Changing a minibinder against a DinB family protein

The target was a DinB family protein from the Terrabacteria group, possibly a single domain of it.

Target sequence: MVSGNDEVDAMRRRVVVARARLRALLPAAADREPPVDPQTGERWDRFNILGHMSEFPTFWSAELAAAIESGAEFGRRPGSTNRHDAVAGGAAAGEGALKRQVARGIENVLALLVKLQPADLDRTINMRGRGEVTVRWALENLLVGHLEEHCNQLYALTTKG

Starting 63-residue minibinder: MRRILRFLAAFLLSAAFRRFMRKYYPKYFRYYERLRRRARRGDFSNFTPEERRFLYFFLNLLI

Co-folded model of the target and the binder:
Amino acid sequence: MVSGNDEVDAMRRRVVVARARLRALLPAAADREPPVDPQTGERWDRFNILGHMSEFPTFWSAELAAAIESGAEFGRRPGSTNRHDAVAGGAAAGEGALKRQVARGIENVLALLVKLQPADLDRTINMRGRGEVTVRWALENLLVGHLEEHCNQLYALTTKG
Amino acid sequence: MRRILRFLAAFLLSAAFRRFMRKYYPKYFRYYERLRRRARRGDFSNFTPEERRFLYFFLNLLI
């Protein structure tokens, strides 16, 4: 049984939809000027977005799997440069490598969701820099909704005028 | 917001994170130092909208 929980199944379907959206978006030219993010003031181009998307799904799926398995504190460590390096290094990595890394990361998310039990969603885990969160909150904010938001961000750069 | 800053204190007070912010985000370093000073003295209230905006920027560095 993949999941006995309608909620986990809904999350998996959302990730499958995001995967399909990315596949449709990746060939398109990014010809719009990047908008300023109203929350952060940052202006990310297509390579910044893809660079981030090449890193966070693999990172967070591994961190969440470990936290669920052991109860250990999880998340970004002070002084780690991995997120920054992925965002800033996207252009140098090249679109082909980014596409493969994004695809691999999404498959890691799907593999995590296949393994979840319905009761896992209500468990609390300890996130560095935020404290206790539910597994449900972490899946939504770090993976599923996070993917969807960056798909929307990428779409905004590639829509025809 | 008060609870969020309390949990961020380990990052804000970390020497490694300070070096990271200075090296990679120099435009935001003044705001990082302001938040660091607030965390050091336990001041977790009365954020301006601009301070909240930069706090959200720091939260995004964690995801």

Every structure and binding effect described here was inferred by computation, and none was observed experimentally.

The starting site took in the target's loop from Arg76 to Pro78, the helical Thr81, Arg83 and His84, and the stretch from Arg128 to Gly131. It also reached the target's Thr40 and Glu42 in another loop, and Trp60, Leu142 and His146 in helices. Each design was made from the best so far, called the parent, and compared with it.

The first design was Phe11Ile/Asn60Arg. The binder's Phe11, in helix 1, lay against the target's Arg76, Arg77, Pro78, Arg128 and Gly129, while Asn60, in helix 4, made a backbone hydrogen bond with the target's Arg83. With these changes, the complex was predicted to form far less readily. No reliable binding position emerged. Losing a ring that bridged two target loops was a plausible cause, though the pair could not separate the effects.

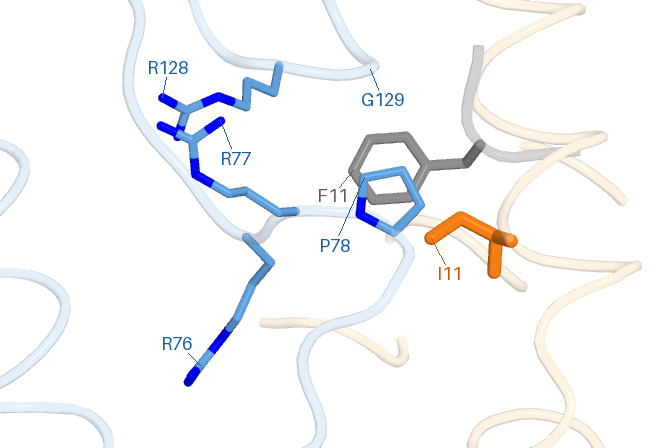
Phe11Ile by the target's Arg76 to Pro78, Arg128 and Gly129, with the old side chain gray, the new one orange and target residues blue. Only one of the repeated predictions is pictured each time, with dashes for its possible hydrogen bonds; only those that persist from model to model count as bonds in the text.

Next came Ser14Arg/Tyr28Asn. Ser14, in a binder loop, rested on the target's Pro78, and Tyr28, in helix 3, only grazed Thr40, Gly41 and Glu42. Afterward the binder showed a large loss in computed affinity. Its placement was uncertain. A long, charged arginine may have fitted poorly beside the proline, but shortening Tyr28 could also have mattered.

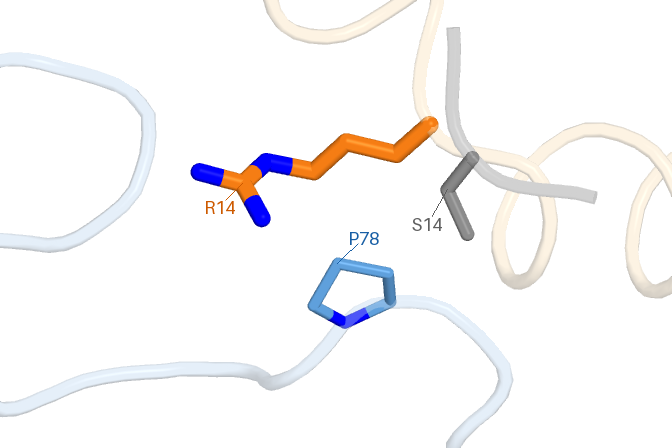
Ser14Arg overlaid on the parent's pose, with the target's Pro78.

Leu61Arg/Leu62Met altered the end of helix 4. The binder's Leu61 brushed the target's Arg76 and Arg83, and Leu62 lightly touched Trp60, Arg76 and Met127 to Gly129. The prediction: probably a far worse binder. The model could not settle on a complex. A positive charge near the target's arginines may have been repelled.

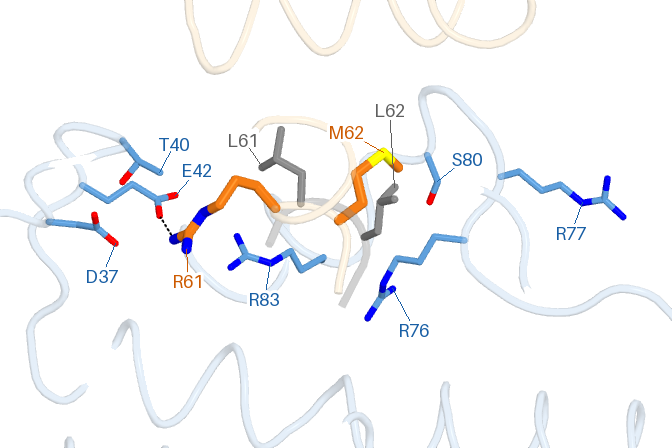
Leu61Arg/Leu62Met with target residues including Arg76, Arg77 and Arg83.

Tyr28Lys/Ile63His changed the lightly engaged Tyr28 and the binder's last residue. Ile63 packed against the target's Leu142 and His146 and made a backbone hydrogen bond with Trp60. In the model, this variant seemed to bind far less strongly than the parent. It had no dependable pose. A polar histidine might have suited the leucine's greasy surface poorly, although the lysine remained a suspect too.

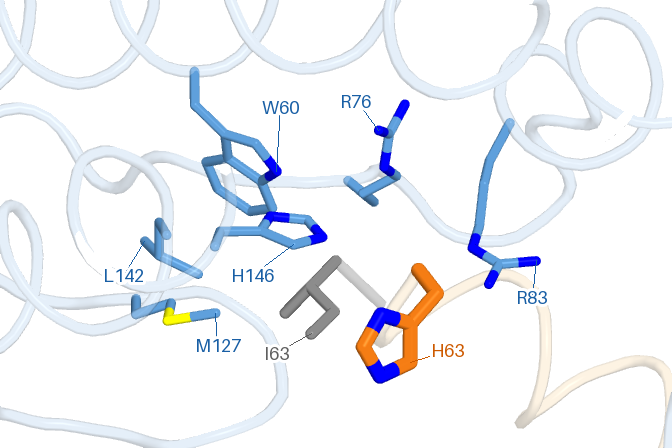
Ile63His with target residues including Trp60, Leu142 and His146.

Phe7Asn/Phe11Asp replaced two rings in helix 1. The binder's Phe7 covered the target's Arg130 and Gly131, and Phe11 spanned the Pro78 and Gly129 loops. With both replaced, the complex was expected to form much less readily. No trustworthy contacts could be read. Aspartate might look attractive near arginines, but it probably could not replace a broad nonpolar face.

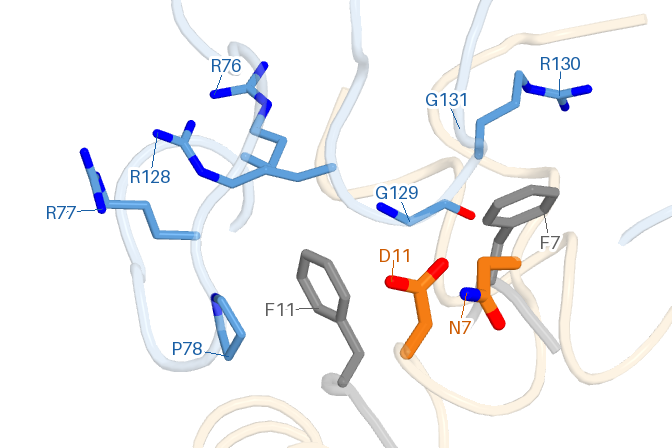
Phe7Asn/Phe11Asp overlaid on the parent's pose, with the target's Arg76 to Pro78 and Arg128 to Gly131.

Phe11Ile was then made alone, at the ring between those same loops. It brought a plain loss in predicted affinity. The binder again lacked a reliable placement. Since isoleucine is also hydrophobic, the position probably needed the reach and flat shape of phenylalanine.

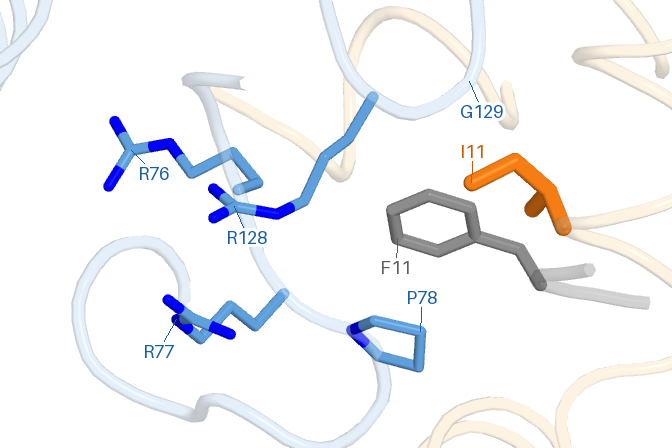
Phe11Ile overlaid on the parent's pose, with the target's Arg76 to Pro78, Arg128 and Gly129.

Leu8Phe/Phe11Ile combined that change with one at the binder's Leu8, which sat on the target's Gly129 a helical turn away. The computed verdict: probably a much worse binder. Its pose was unresolved. A ring at position 8 apparently could not stand in for the one at 11.

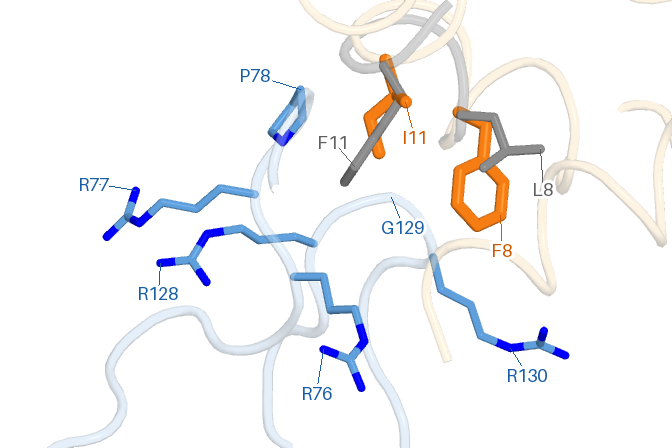
Leu8Phe/Phe11Ile with the target's Arg76 to Pro78 and Arg128 to Arg130.

Phe7Asn/Asn60Arg changed the binder's ring over the target's Arg130 and Gly131 and its asparagine beside Arg83. The variant appeared in the model to bind more strongly, and it became the parent. Asn7 packed against Arg130 and hydrogen-bonded to its backbone. Arg60 formed salt bridges with the target's Asp37 and Glu149 and leaned on Thr40, its length presumably bringing a positive charge within reach of those acids. Neither change could be credited alone. Both had appeared in weaker designs, where the accompanying loss of Phe11 was the likelier problem.

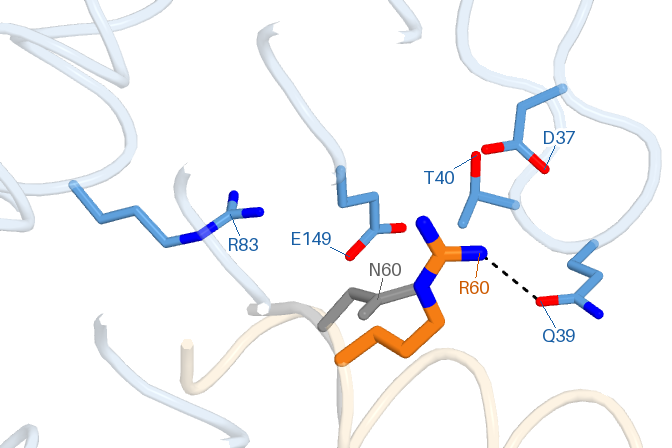
Asn60Arg with the target's Asp37, Gln39, Thr40, Arg83 and Glu149.

Phe20Val shrank a helix 2 residue that lay on the target's Thr81 and His84. With this change, the complex was predicted to form more readily, and it was carried forward. Val20 packed against Gly79 and His84. The binder's Tyr24 gained a hydrogen bond to the target's Asp85, although Leu62 lost its packing on Arg76. The smaller side chain may have let helix 2 settle more comfortably.

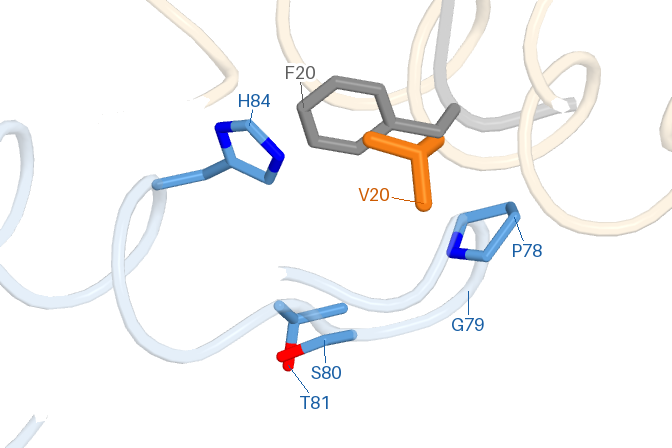
Phe20Val with the target's Pro78 to Thr81 and His84.

In Phe17Ser/Tyr25Val, the binder gave up Phe17, which rested on the target's Pro78 from helix 2, and the loop residue Tyr25, which packed against His84 and hydrogen-bonded to it. Predicted affinity fell far below the parent's. No convincing pose remained. Aromatic rings pack well on proline and histidine, and these small replacements probably could not supply that surface.

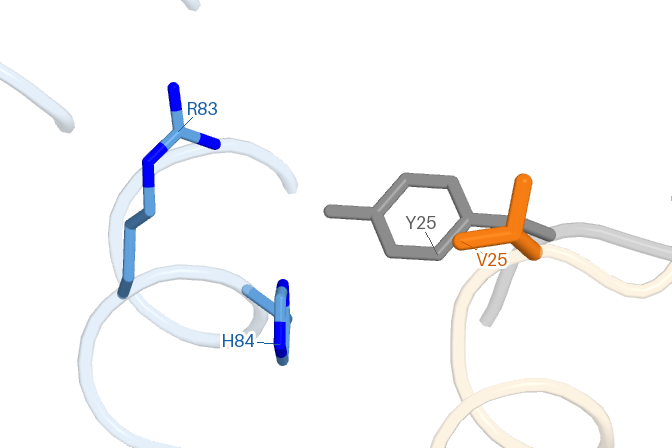
Tyr25Val overlaid on the parent's pose, with the target's Arg83 and His84.

Val20Ser revisited the binder's contact with the target's Gly79 and His84. The prediction: probably a worse binder. Ser20 only skimmed Thr81 and His84. The binder's Asn7 and Ala16 picked up contacts with Gly129 and Gly79, respectively, but Tyr24 left Thr81, Tyr25 lost its hydrogen bond to His84, and Phe57 left Glu42. With valine ahead of both phenylalanine and serine, this spot seemed to prefer modest nonpolar bulk.

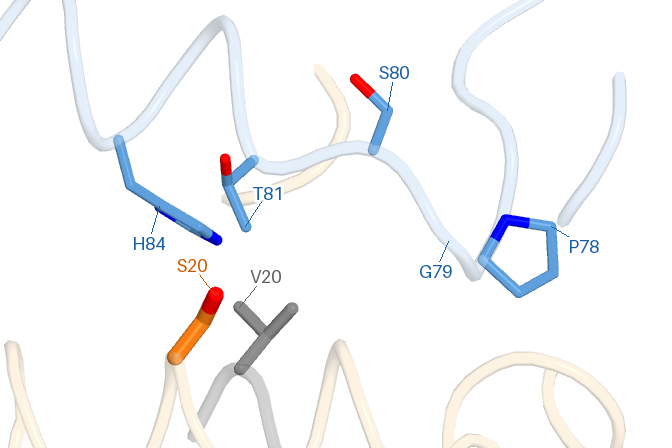
Val20Ser with the target's Pro78 to Thr81 and His84.

Tyr24Met/Arg60Glu followed. Tyr24, in helix 2, lay against the target's Thr81, His84 and Asp85 and hydrogen-bonded to the last, while Arg60 paired with Asp37 and touched Thr40 and Arg83. The variant seemed to bind far less strongly in the model. It adopted a different pose, with Met24 by the target's Arg130 and Trp137, and Glu60 hydrogen-bonded to the backbone from Asn82 to His84. Removing the hydroxyl and reversing the charge near an acid could each have undermined the original arrangement.

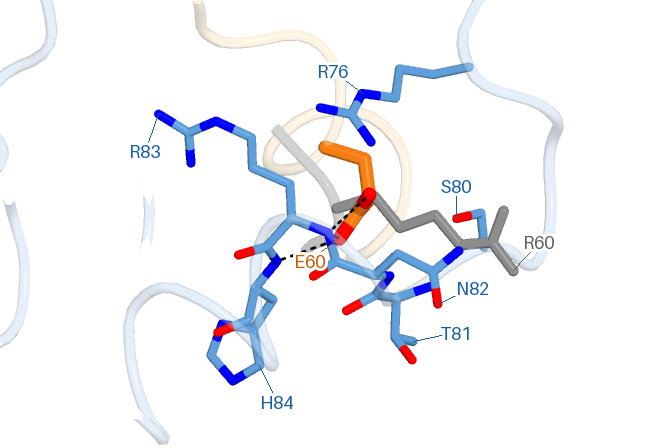
Arg60Glu with the parent overlaid on the new pose, showing the target's Arg76 and Ser80 to His84.

Leu8Phe/Leu62Ile changed two binder leucines, in helices 1 and 4, that both contacted the target's Gly129. With this pair, the complex was expected to form more readily, and the design became the parent. Phe8 stayed on Gly129, and Ile62 touched both Gly129 and Arg76. The binder's Tyr28 gained packing on Glu42, while Arg60 lost it on Thr40. Glycine leaves its backbone exposed, which may have suited a flat ring, but the branched isoleucine could equally have helped.

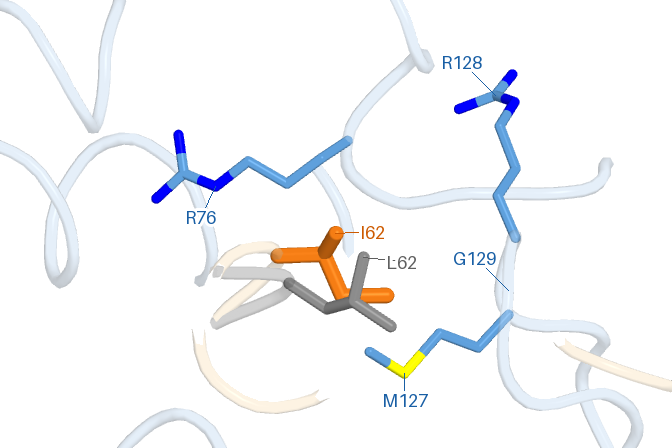
Leu62Ile with the target's Arg76 and Met127 to Gly129.

Phe8Val then changed just the binder's ring over the target's Gly129. The result was a large loss in computed affinity. Val8 hardly reached the glycine, and the contacts of Tyr28 with Glu42 and Ile62 with Arg76 disappeared. Position 8 apparently needed a side chain long enough to meet the target's backbone.

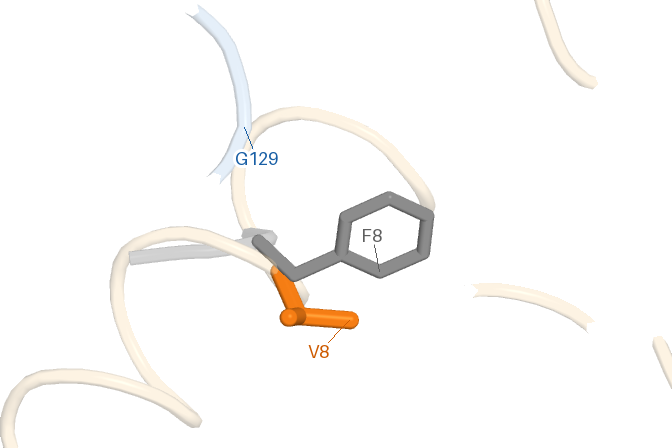
Phe8Val with the target's Gly129.

Ala16Glu lengthened a helix 2 residue that made only glancing contact with the target's Pro78 and Gly79. The prediction: probably a neutral change, so the parent was retained. Glu16 packed against Gly79, while the binder's Arg53 lost its contact with Gln39. The new acid formed no salt bridge, and this peripheral position seemed merely to tolerate it.

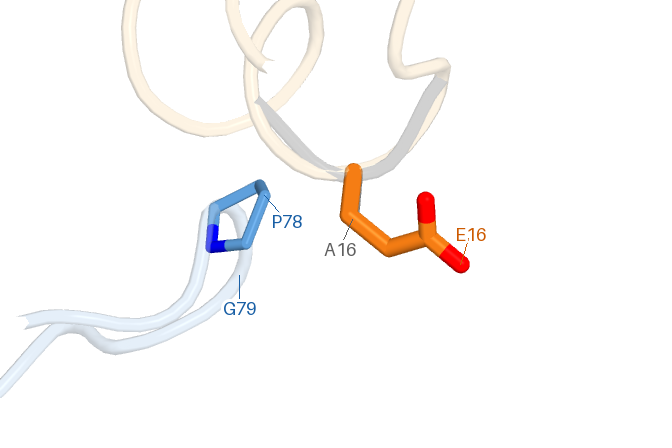
Ala16Glu with the target's Pro78 and Gly79.

In Glu33Leu/Phe57Tyr, the binder's Glu33, in helix 3, had no lasting target contact, whereas Phe57, in helix 4, lay on the target's Thr40 and Glu42. The modelled variant seemed to bind about as strongly as the parent and was not kept. Leu33 likewise made no steady contact. Tyr57 preserved the packing and added a hydrogen bond to Glu42, but Tyr28 lost its packing there, so the effects may have cancelled.

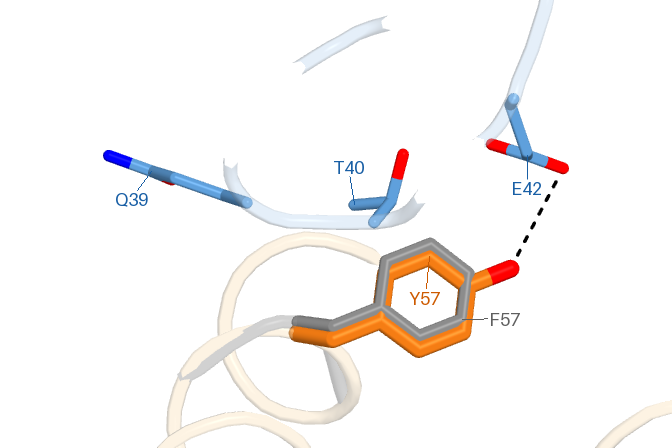
Phe57Tyr with the target's Gln39, Thr40 and Glu42.

Phe11Ile was tried in the current parent, where the ring still touched the target's Arg76 to Pro78, Arg128 and Gly129. With isoleucine there, the complex was predicted to form far less readily. Ile11 reached only Gly129. The binder also lost the packing of Tyr28 on Glu42, Ile62 on Arg76 and Ile63 on His146, suggesting that the ring helped seat the wider interface.

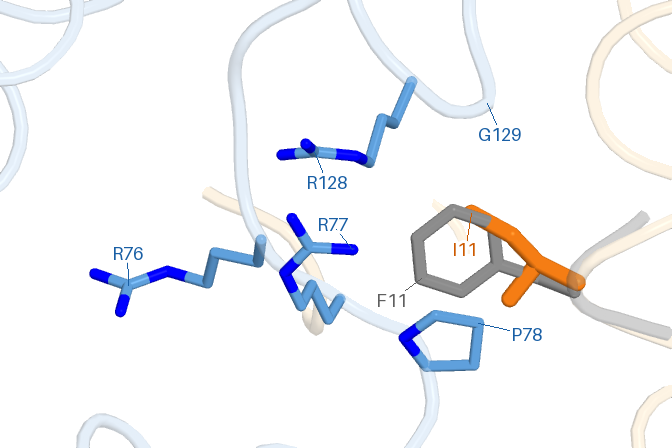
Phe11Ile with the target's Arg76 to Pro78, Arg128 and Gly129.

Tyr24Phe/Phe57Gln removed the binder hydroxyl that bonded to the target's Asp85 and the ring that covered Thr40 and Glu42. Expected affinity dropped steeply relative to the parent. The binder could not be placed reliably. The lost hydrogen bond, the lost aromatic surface or both may have been responsible.

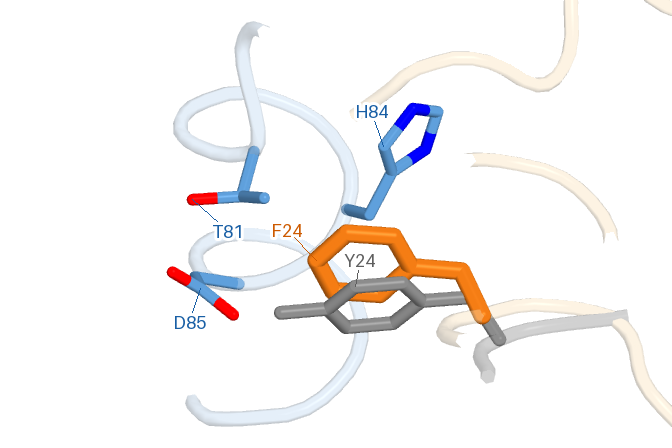
Tyr24Phe overlaid on the parent's pose, with the target's Thr81, His84 and Asp85.

Ser14Arg/Arg60Asn changed the binder's serine on the target's Pro78 and its arginine, which paired with Glu149 and made a backbone hydrogen bond with Arg83. The computed verdict: probably a far worse binder. No clear pose was found. Asparagine could not form the salt bridge, and arginine may again have crowded the proline, though neither change was tested alone.

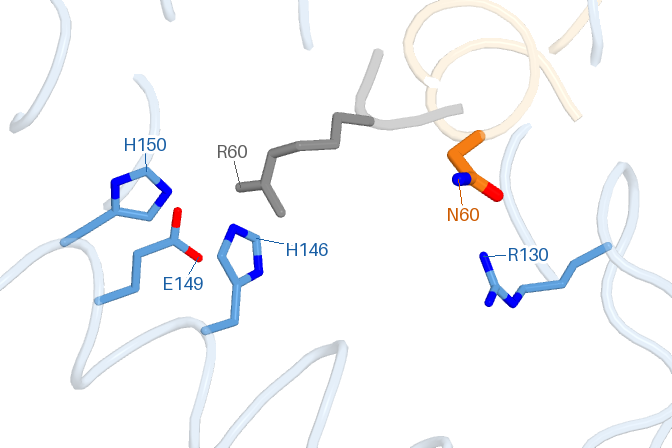
Arg60Asn overlaid on the parent's pose, with the target's Arg130, His146, Glu149 and His150.

The best design overall carried Phe7Asn/Leu8Phe/Phe20Val/Asn60Arg/Leu62Ile. It was predicted to bind far better than the start, with a confidently modelled interface.

Final sequence: MRRILRNFAAFLLSAAFRRVMRKYYPKYFRYYERLRRRARRGDFSNFTPEERRFLYFFLRLII

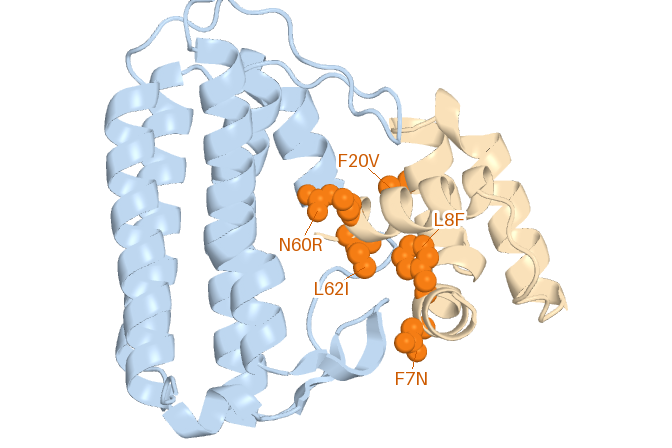
The final complex, with the target pale blue, the binder pale orange and the side chains that differ from the start as orange spheres.

For this target, the predictions favored an aromatic ring at binder position 11, bridging the target's Pro78 and Gly129 loops, another at 8 over Gly129, and a compact nonpolar residue at 20 beside Gly79 and His84. Single changes supported these preferences, and argued against isoleucine at 11, valine at 8, and either serine or phenylalanine at 20.

The remaining preferences came from paired changes and were less certain. On the binder, the predictions favored Asn7 at the backbone of the target's Arg130, Arg60 near Asp37 and Glu149, and isoleucines at 62 and 63 against Arg76 and Leu142, respectively. They also favored keeping Phe17 on Pro78, Tyr24 and Tyr25 bonded to Asp85 and His84, and a ring at 57 over Thr40 and Glu42. Arginine at 14 or 61, an acid at 11 or 60, and replacements for Tyr28 appeared only in designs predicted to be much weaker, and looked best avoided.